The binder covers an exposed strand of a Sporolactobacillus lipoprotein, along with the loops at either end and a few neighbouring side chains. The patch offers backbone groups for pairing, small hydrophobic residues and tyrosines for packing, and scattered polar and acidic groups. The partner is a 74-residue minibinder. Every structure here, and every gain, loss or tie, is a computed estimate rather than a measurement.

Target sequence: MNKIGFLLLCLLLLTMTGCSSEQEPPDAMVKVNHSQVETGKGTYEWRYGFFYHNAVVADASSPSKIAKRMETQPVTTGDKAIISFSDQSHPKLTAHIWRNEKEGTELPIRQNQLALPRKAGSYVILLHAKWVRGNSYYAFSVKVSN

Starting binder: NVLDDAARVNLRLRKDGDIVTIDIDLEDKKGNPFSFILRYDKEKDETVLRASEGATQKQVRDMVRLVEELQKQQ

In silico complex, binder last:
Amino acid sequence: MNKIGFLLLCLLLLTMTGCSSEQEPPDAMVKVNHSQVETGKGTYEWRYGFFYHNAVVADASSPSKIAKRMETQPVTTGDKAIISFSDQSHPKLTAHIWRNEKEGTELPIRQNQLALPRKAGSYVILLHAKWVRGNSYYAFSVKVSN
Amino acid sequence: NVLDDAARVNLRLRKDGDIVTIDIDLEDKKGNPFSFILRYDKEKDETVLRASEGATQKQVRDMVRLVEELQKQQ
Repeated sequence: MNKIGFLLLCLLLLTMTGCSSEQEPPDAMVKVNHSQVETGKGTYEWRYGFFYHNAVVADASSPSKIAKRMETQPVTTGDKAIISFSDQSHPKLTAHIWRNEKEGTELPIRQNQLALPRKAGSYVILLHAKWVRGNSYYAFSVKVSN
Repeated sequence: NVLDDAARVNLRLRKDGDIVTIDIDLEDKKGNPFSFILRYDKEKDETVLRASEGATQKQVRDMVRLVEELQKQQ
């Protein structure tokens, strides 16, 4: 440990932590017609540690790159996605079509049911979940057919 | 720890009043770069770790654990 590492230790010792909660947001679980949709965790900000004095902000690849690593879920126009989380929590949810490397059309969500795009085509879906302790993005890909 | 598993480690300390920032630039053993910014606000007693896009989820978890372990050593 060099002198710079010693300064790091001194600064970190001032942020006393007793017991840690989860150090990252939960995984999102997405189902359409009882089929699990492969979903990737994106950028997130998450508070943890004693009195939540610690935070981690993790940058991620764009939603397009994340979704490209996932299998595209074939769906039918009018289908809905059911959203749940690995810790069984109930964050506030919003969703958009990700197009041209930015947020496009917002997709309606009622409780945990997401209305998928109605027009036939391939879409990357960006899901945003917000808790009191932080927020996380998730991406998945669907192909909507008539 | 994540520092021991890195082939290269570069640390830069910055201080601006009550804010202390450490830039942590790393390479894994395959030469892939990844980095973190660790920021401590003395006034609020808050620590924020920012991980670059290049850091894997495992690398982020490992760094978060290292920060917590260092905090526990008082």

At the start, the binder's fourth strand lies alongside target residues H53 to D59, with binder T47, L49 and A51 making backbone hydrogen bonds. The binder's helix reaches target Q23, E24, Y48, N54 and V56. Each step alters the working design, meaning the best binder so far.

What is the predicted impact of V to W at position 48 together with Q to N at position 71? Binder V48, on the pairing strand, grazes target A55 and V57, while Q71, on the helix, hydrogen-bonds to target N54.

Predicted binding falls sharply, and the working design stands. No reliable bound arrangement emerges. Tryptophan may crowd the strands, or the shorter asparagine may fall short of N54.

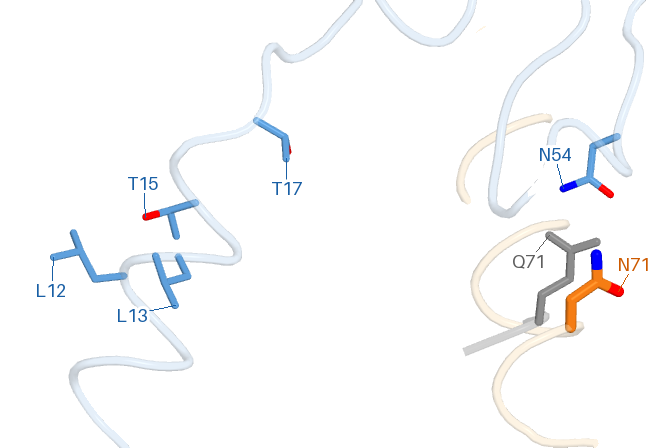
Q to N at position 71 near target N54, L12, L13, T15 and T17, with the old side chain gray, the new one orange and target residues blue. The close-ups each come from a single predicted structure, whose polar contacts are dashed; a bond that most other predictions lack is treated as absent in the text.

Is a variant with V to K at position 67 and K to Y at position 72 predicted to be an improvement? Neither helix residue has a steady target contact.

No, it is roughly equal and is not kept. The binder shifts: K67 hydrogen-bonds to target N54 as Q71 lets go, and Y72 finds no lasting partner. Binder E68 moves its hydrogen bond from target Q23 to Y48, binder Q57 settles against target K41, and binder V64 leaves target V56. Gains and losses seem to cancel.

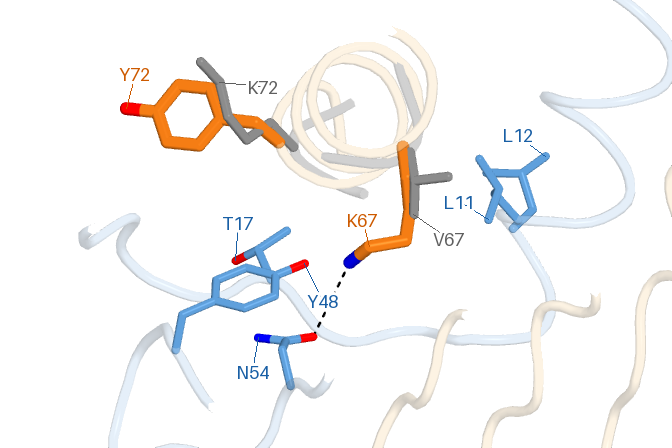
V to K at position 67 and K to Y at position 72, with target N54, Y48, L11, L12 and T17.

Does D to E at position 4 make a better binder? This loop residue has no regular contact with the target.

Yes, the prediction improves, and E4 enters the working design. It makes no steady contact either, so the interface does not explain the gain.

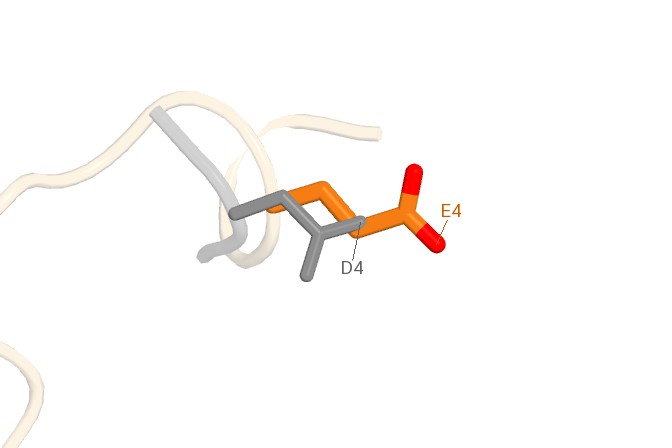
D to E at position 4, with no target residue close enough to draw.

How is binding expected to respond to D to E at position 45 plus Q to N at position 71? Binder D45, on the pairing strand, hydrogen-bonds to target H53, including through the backbone, and Q71 bonds to target N54.

Expected binding drops steeply, with no dependable placement, and the pair is dropped. Both substitutions keep their chemistry but alter their reach, which may misalign the hydrogen bonds. Asparagine 71 has now appeared in two large losses, though never alone.

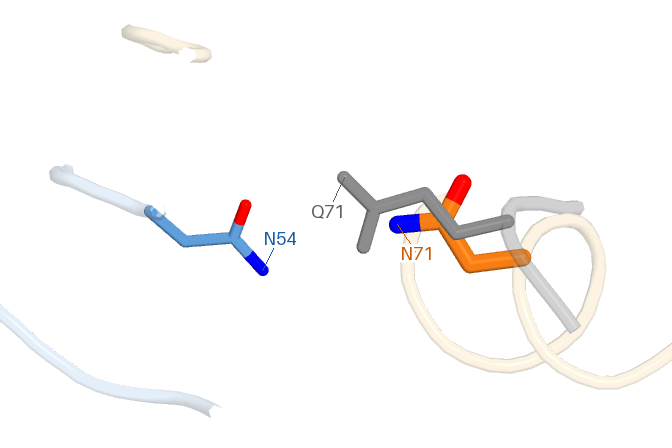
Q to N at position 71 beside target N54, overlaid on the earlier design's pose.

Would V to L at position 48 with E to R at position 53 improve on the working design? Binder V48 brushes target A55 and V57, and E53, in the loop after the strand, rests on target A60 and S61.

No, the modelled result is a setback, and neither is kept. L48 packs against target A55, while R53 lies on target D59 and A60, away from S61. Arginine forms no salt bridge with D59, and losing S61 may be the cost, though the leucine could also be responsible.

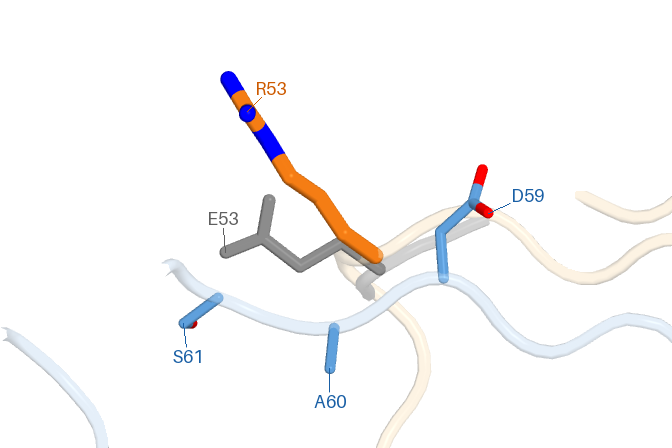
E to R at position 53, with target D59, A60 and S61.

Do E to D at position 68 and Q to V at position 71 make a better binder? On the helix, E68 hydrogen-bonds to target Q23 and leans on target Y48, and Q71 bonds to target N54.

No, a far worse one by prediction, with no convincing complex, so the working design stays. Valine's side chain cannot hydrogen-bond and aspartate has less reach, so two polar links may be disturbed at once.

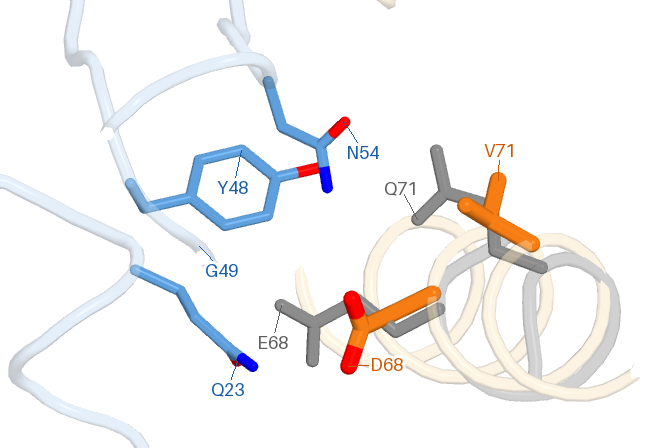
E to D at position 68 and Q to V at position 71, overlaid on the earlier pose, with target Q23, Y48, G49 and N54.

What happens to predicted binding with R to L at position 50 and Q to E at position 57? Binder R50, on the pairing strand, lies against target V57 and forms a salt bridge with target D59. Binder Q57, on the helix, just reaches target K41.

Predicted binding weakens greatly, the placement becomes uncertain, and both are discarded. Leucine cannot pair with an acid, making the salt bridge a plausible cause, but the glutamate's share is unknown.

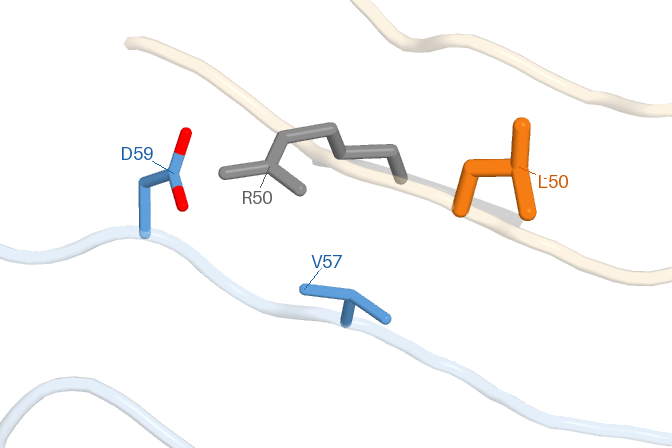
R to L at position 50, overlaid on the earlier pose, with target V57 and D59.

Is A to G at position 51 expected to be an advance? Binder A51 makes backbone hydrogen bonds with target V57 and D59 and packs against target A58.

No, it is predicted to be worse, and alanine stays. The backbone bonds survive, but the packing on A58 goes. Binder V60 now meets A58 and binder Q57 meets target K41, without making up the loss. The methyl group probably fills a small space, and glycine may also loosen the strand.

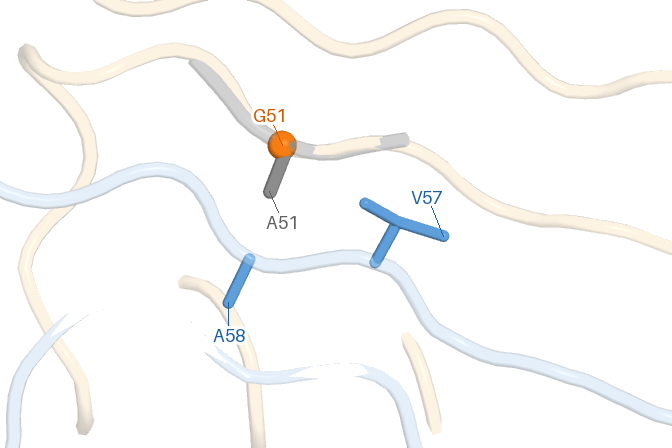
A to G at position 51, with target V57 and A58.

Do D to E at position 5 and S to F at position 52 make a stronger binder? Both lie in loops, with D5 lacking a steady partner and S52 skimming target D59.

Yes, the computed result is better, and both are carried forward. E5 remains without a partner, F52 only skims D59, and binder R50 loses its packing on target V57. These contacts explain neither the gain nor which substitution supplies it.

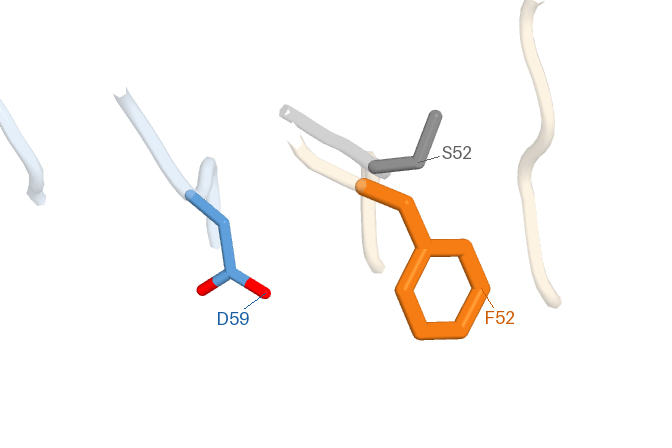
S to F at position 52, with target D59.

What is the expected effect of R to K at position 61? On the helix, R61 packs against target E24 and forms a salt bridge with it.

Expected binding decreases, so arginine is retained. K61 hardly reaches E24. Positive charge alone appears insufficient, and arginine's longer, broader tip probably spans the gap better.

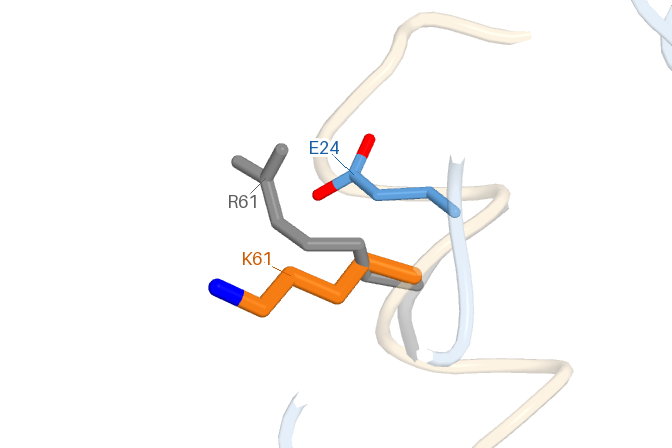
R to K at position 61, with target E24.

Would E to D at position 46 with A to L at position 51 be an improvement? On the pairing strand, E46 lightly touches target H53, while A51 pairs with target V57 and D59 and sits against A58.

No, the prediction is far worse, with no trustworthy pose, and the pair is set aside. Leucine may be too large for the space alanine occupies, although aspartate 46 could contribute.

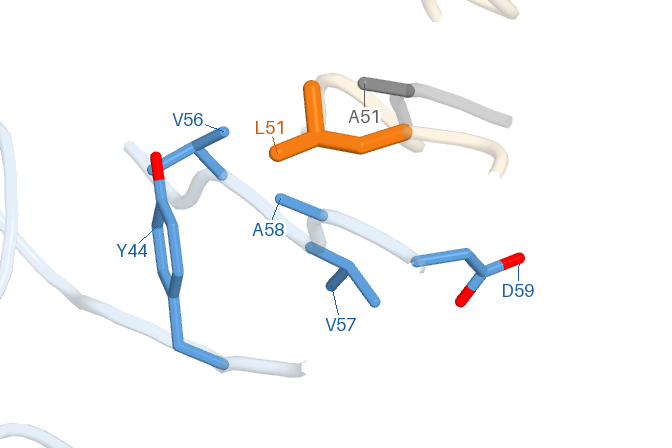
A to L at position 51, overlaid on the earlier pose, with target Y44, V56, V57, A58 and D59.

Do I to V at position 22 and F to S at position 52 make a better binder? I22, on the binder's second strand, has no steady target contact, and F52 grazes target D59.

No, a worse one in the model, so I22 and F52 remain. V22 has no steady contact, S52 grazes D59, and binder R50 regains its packing on target V57. The loss fits a benefit from phenylalanine, but valine might instead weaken the binder's own fold.

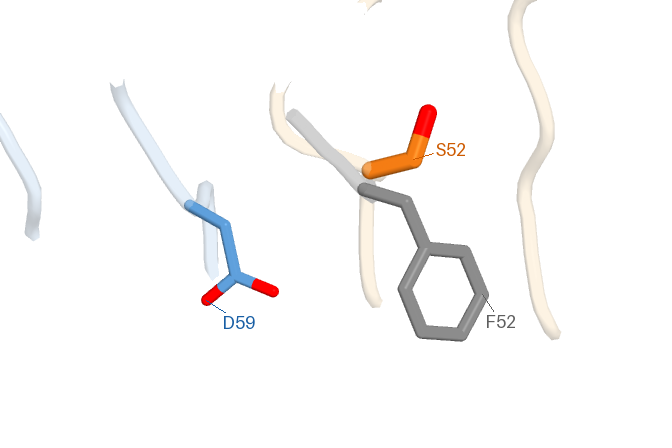
F to S at position 52, with target D59.

How does predicted binding change with E to K at position 46 and L to T at position 49? Binder E46 brushes target H53, and L49 makes backbone hydrogen bonds with target A55 and V57.

Predicted binding falls a long way, no credible pose is found, and neither is adopted. Threonine can make the same backbone bonds, so the trouble may be lost hydrophobic support for the strand, or the charge reversal beside H53.

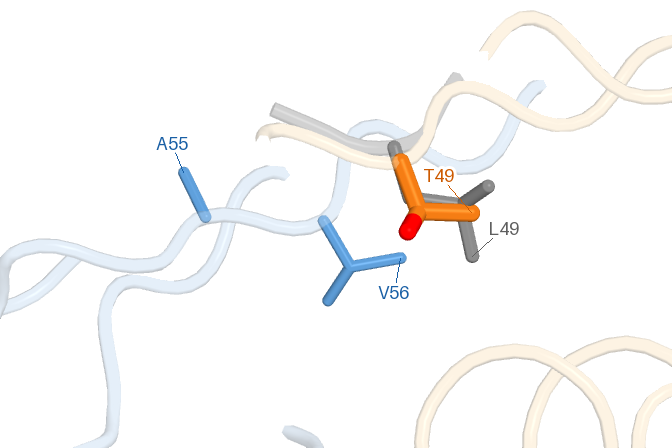
L to T at position 49, overlaid on the earlier pose, with target A55 and V56.

Is E to L at position 46 with E to G at position 68 predicted to beat the working design? Binder E46 makes glancing contact with target H53, while E68 bonds to target Q23 and rests on target Y48.

Yes, it is an improvement, and both are carried forward. L46 packs against H53, whereas G68 has no steady contact and binder D45 loses its backbone bond to H53. A nonpolar side chain against the histidine ring may outweigh these losses, and the E68 contacts look dispensable here.

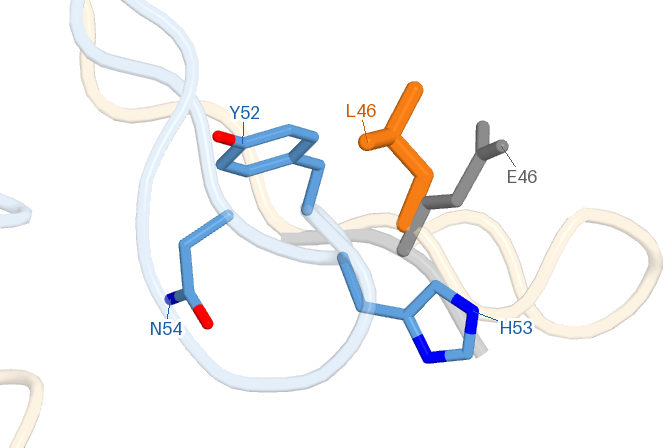
E to L at position 46, with target Y52, H53 and N54.

Do D to E at position 45 and A to F at position 51 strengthen the binder? Binder D45 bonds to and packs against target H53. A51 pairs with target V57 and D59 and touches A58.

No, the predicted binder is much weaker and is not kept. F51 retains the backbone bonds and presses on target Y44, V56, V57 and A58, and binder L46, V48 and R50 gain packing. However, E45 scarcely meets H53, binder E53 loses its packing on target A60 and S61, and binder R61 loses its packing on target E24. The ring may wedge the surfaces apart, though glutamate 45 has also featured in an earlier large loss.

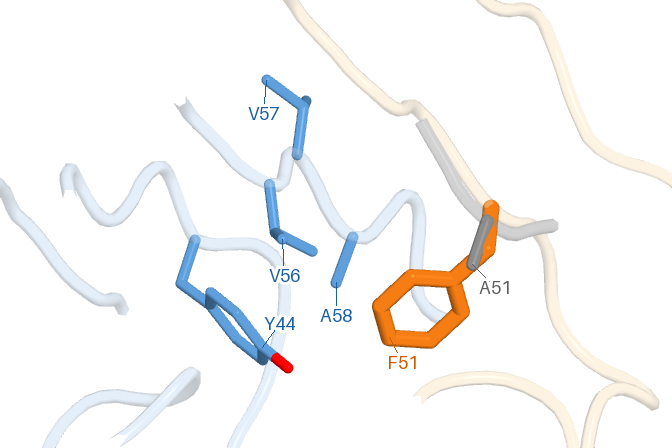
A to F at position 51, with the old binder overlaid on the new pose, near target Y44, V56, V57 and A58.

What is the modelled impact of L to E at position 46 alone? Binder L46 lies against target H53.

Modelled binding decreases, and leucine stays. E46 has little contact with H53, while binder D45 recovers its backbone bond to H53 but stops packing on it. This reversal isolates a benefit from leucine, probably from covering the ring.

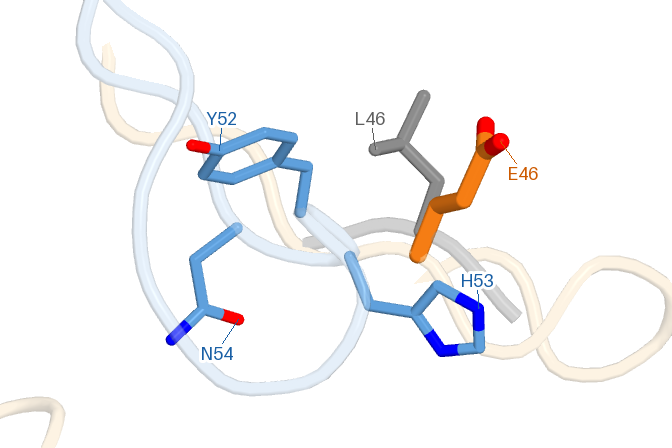
L to E at position 46, with target Y52, H53 and N54.

Is R to K at position 50 expected to be an improvement? In the current model, binder R50 again rests on target V57 and forms a salt bridge with target D59.

No, the two are predicted to be about equal, and arginine remains. K50 keeps both interactions. Unlike position 61, this site seems content with either long, positive side chain.

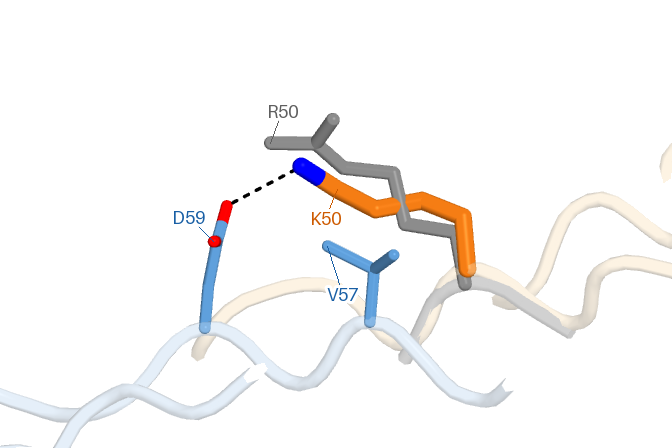
R to K at position 50, with target V57 and D59.

Do F to N at position 52 and V to F at position 60 make a better binder? Binder F52 skims target D59, and V60, on the helix, lightly touches target Y44 and V56.

No, a far worse one by prediction, without a reliable placement, so the working design holds. A ring at position 60 may crowd the interface, and removing F52 could add to the loss.

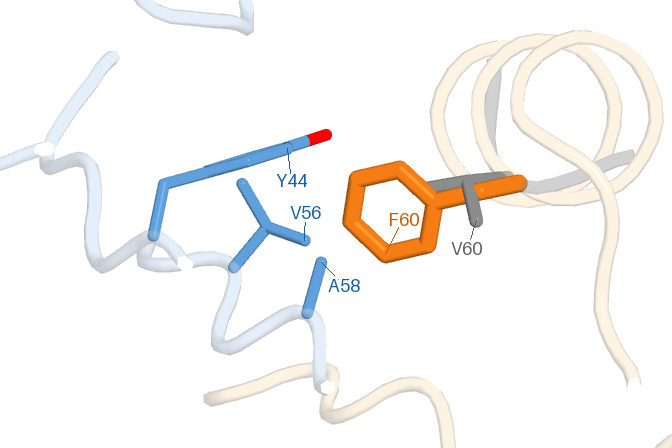
V to F at position 60, overlaid on the earlier pose, with target Y44, V56 and A58.

What does E to D at position 53 do to predicted binding? Binder E53 rests on target A60 and S61 and hydrogen-bonds to S61.

Predicted binding drops sharply, and glutamate is retained. D53 keeps these contacts and adds a hydrogen bond to the backbone of S61, so the contacts do not account for the loss. The shorter side chain might strain the loop to make them.

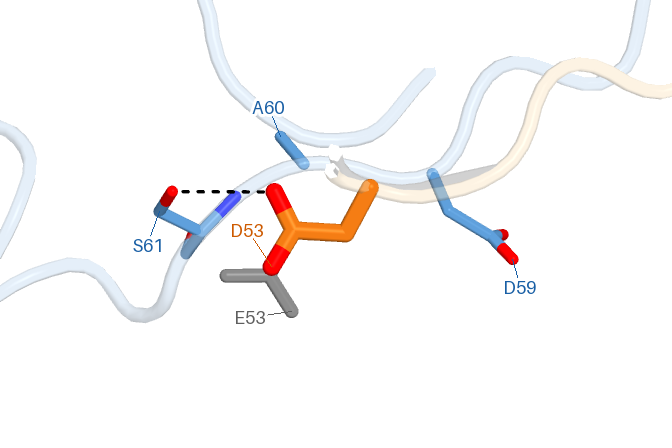
E to D at position 53, with the old binder overlaid on the new pose, near target D59, A60 and S61.

The best design overall carries D to E at positions 4 and 5, E to L at position 46, S to F at position 52 and E to G at position 68. It is predicted to bind far better than the start, with a confidently modelled interface.

Final binder: NVLEEAARVNLRLRKDGDIVTIDIDLEDKKGNPFSFILRYDKEKDLTVLRAFEGATQKQVRDMVRLVGELQKQQ

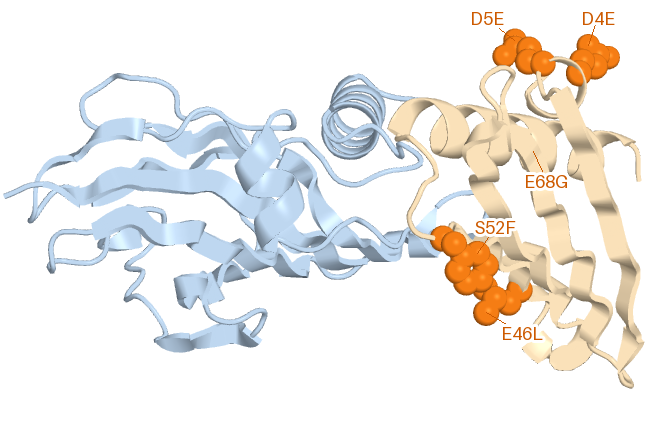
The whole final complex, with the target pale blue, the binder pale orange and side chains that differ from the start as orange spheres.

For this target, the predictions favor a strand whose positions 47, 49 and 51 pair with the backbone from target H53 to D59. Single substitutions support leucine over glutamate at binder position 46 against target H53, alanine over glycine at 51 against target A58, glutamate over aspartate at 53 beside target S61, and arginine over lysine at 61 for target E24. Position 50 accepts arginine or lysine opposite target D59. Glutamate at 4 also helps, for reasons the interface does not show.

With less certainty, since the evidence comes from paired substitutions, the predictions favor keeping binder D45 for target H53, L49 in the strand, F52 in the loop and Q71 for target N54. Binder V64 packs on target Q23, Y48 and V56 but is never varied, and position 68 can do without a side chain. The same paired evidence argues against bulky residues at 51 and 60, tryptophan at 48, and removing the charge at 50. Swaps between similar residues deserve caution too, because side-chain reach can matter even when the charge is unchanged.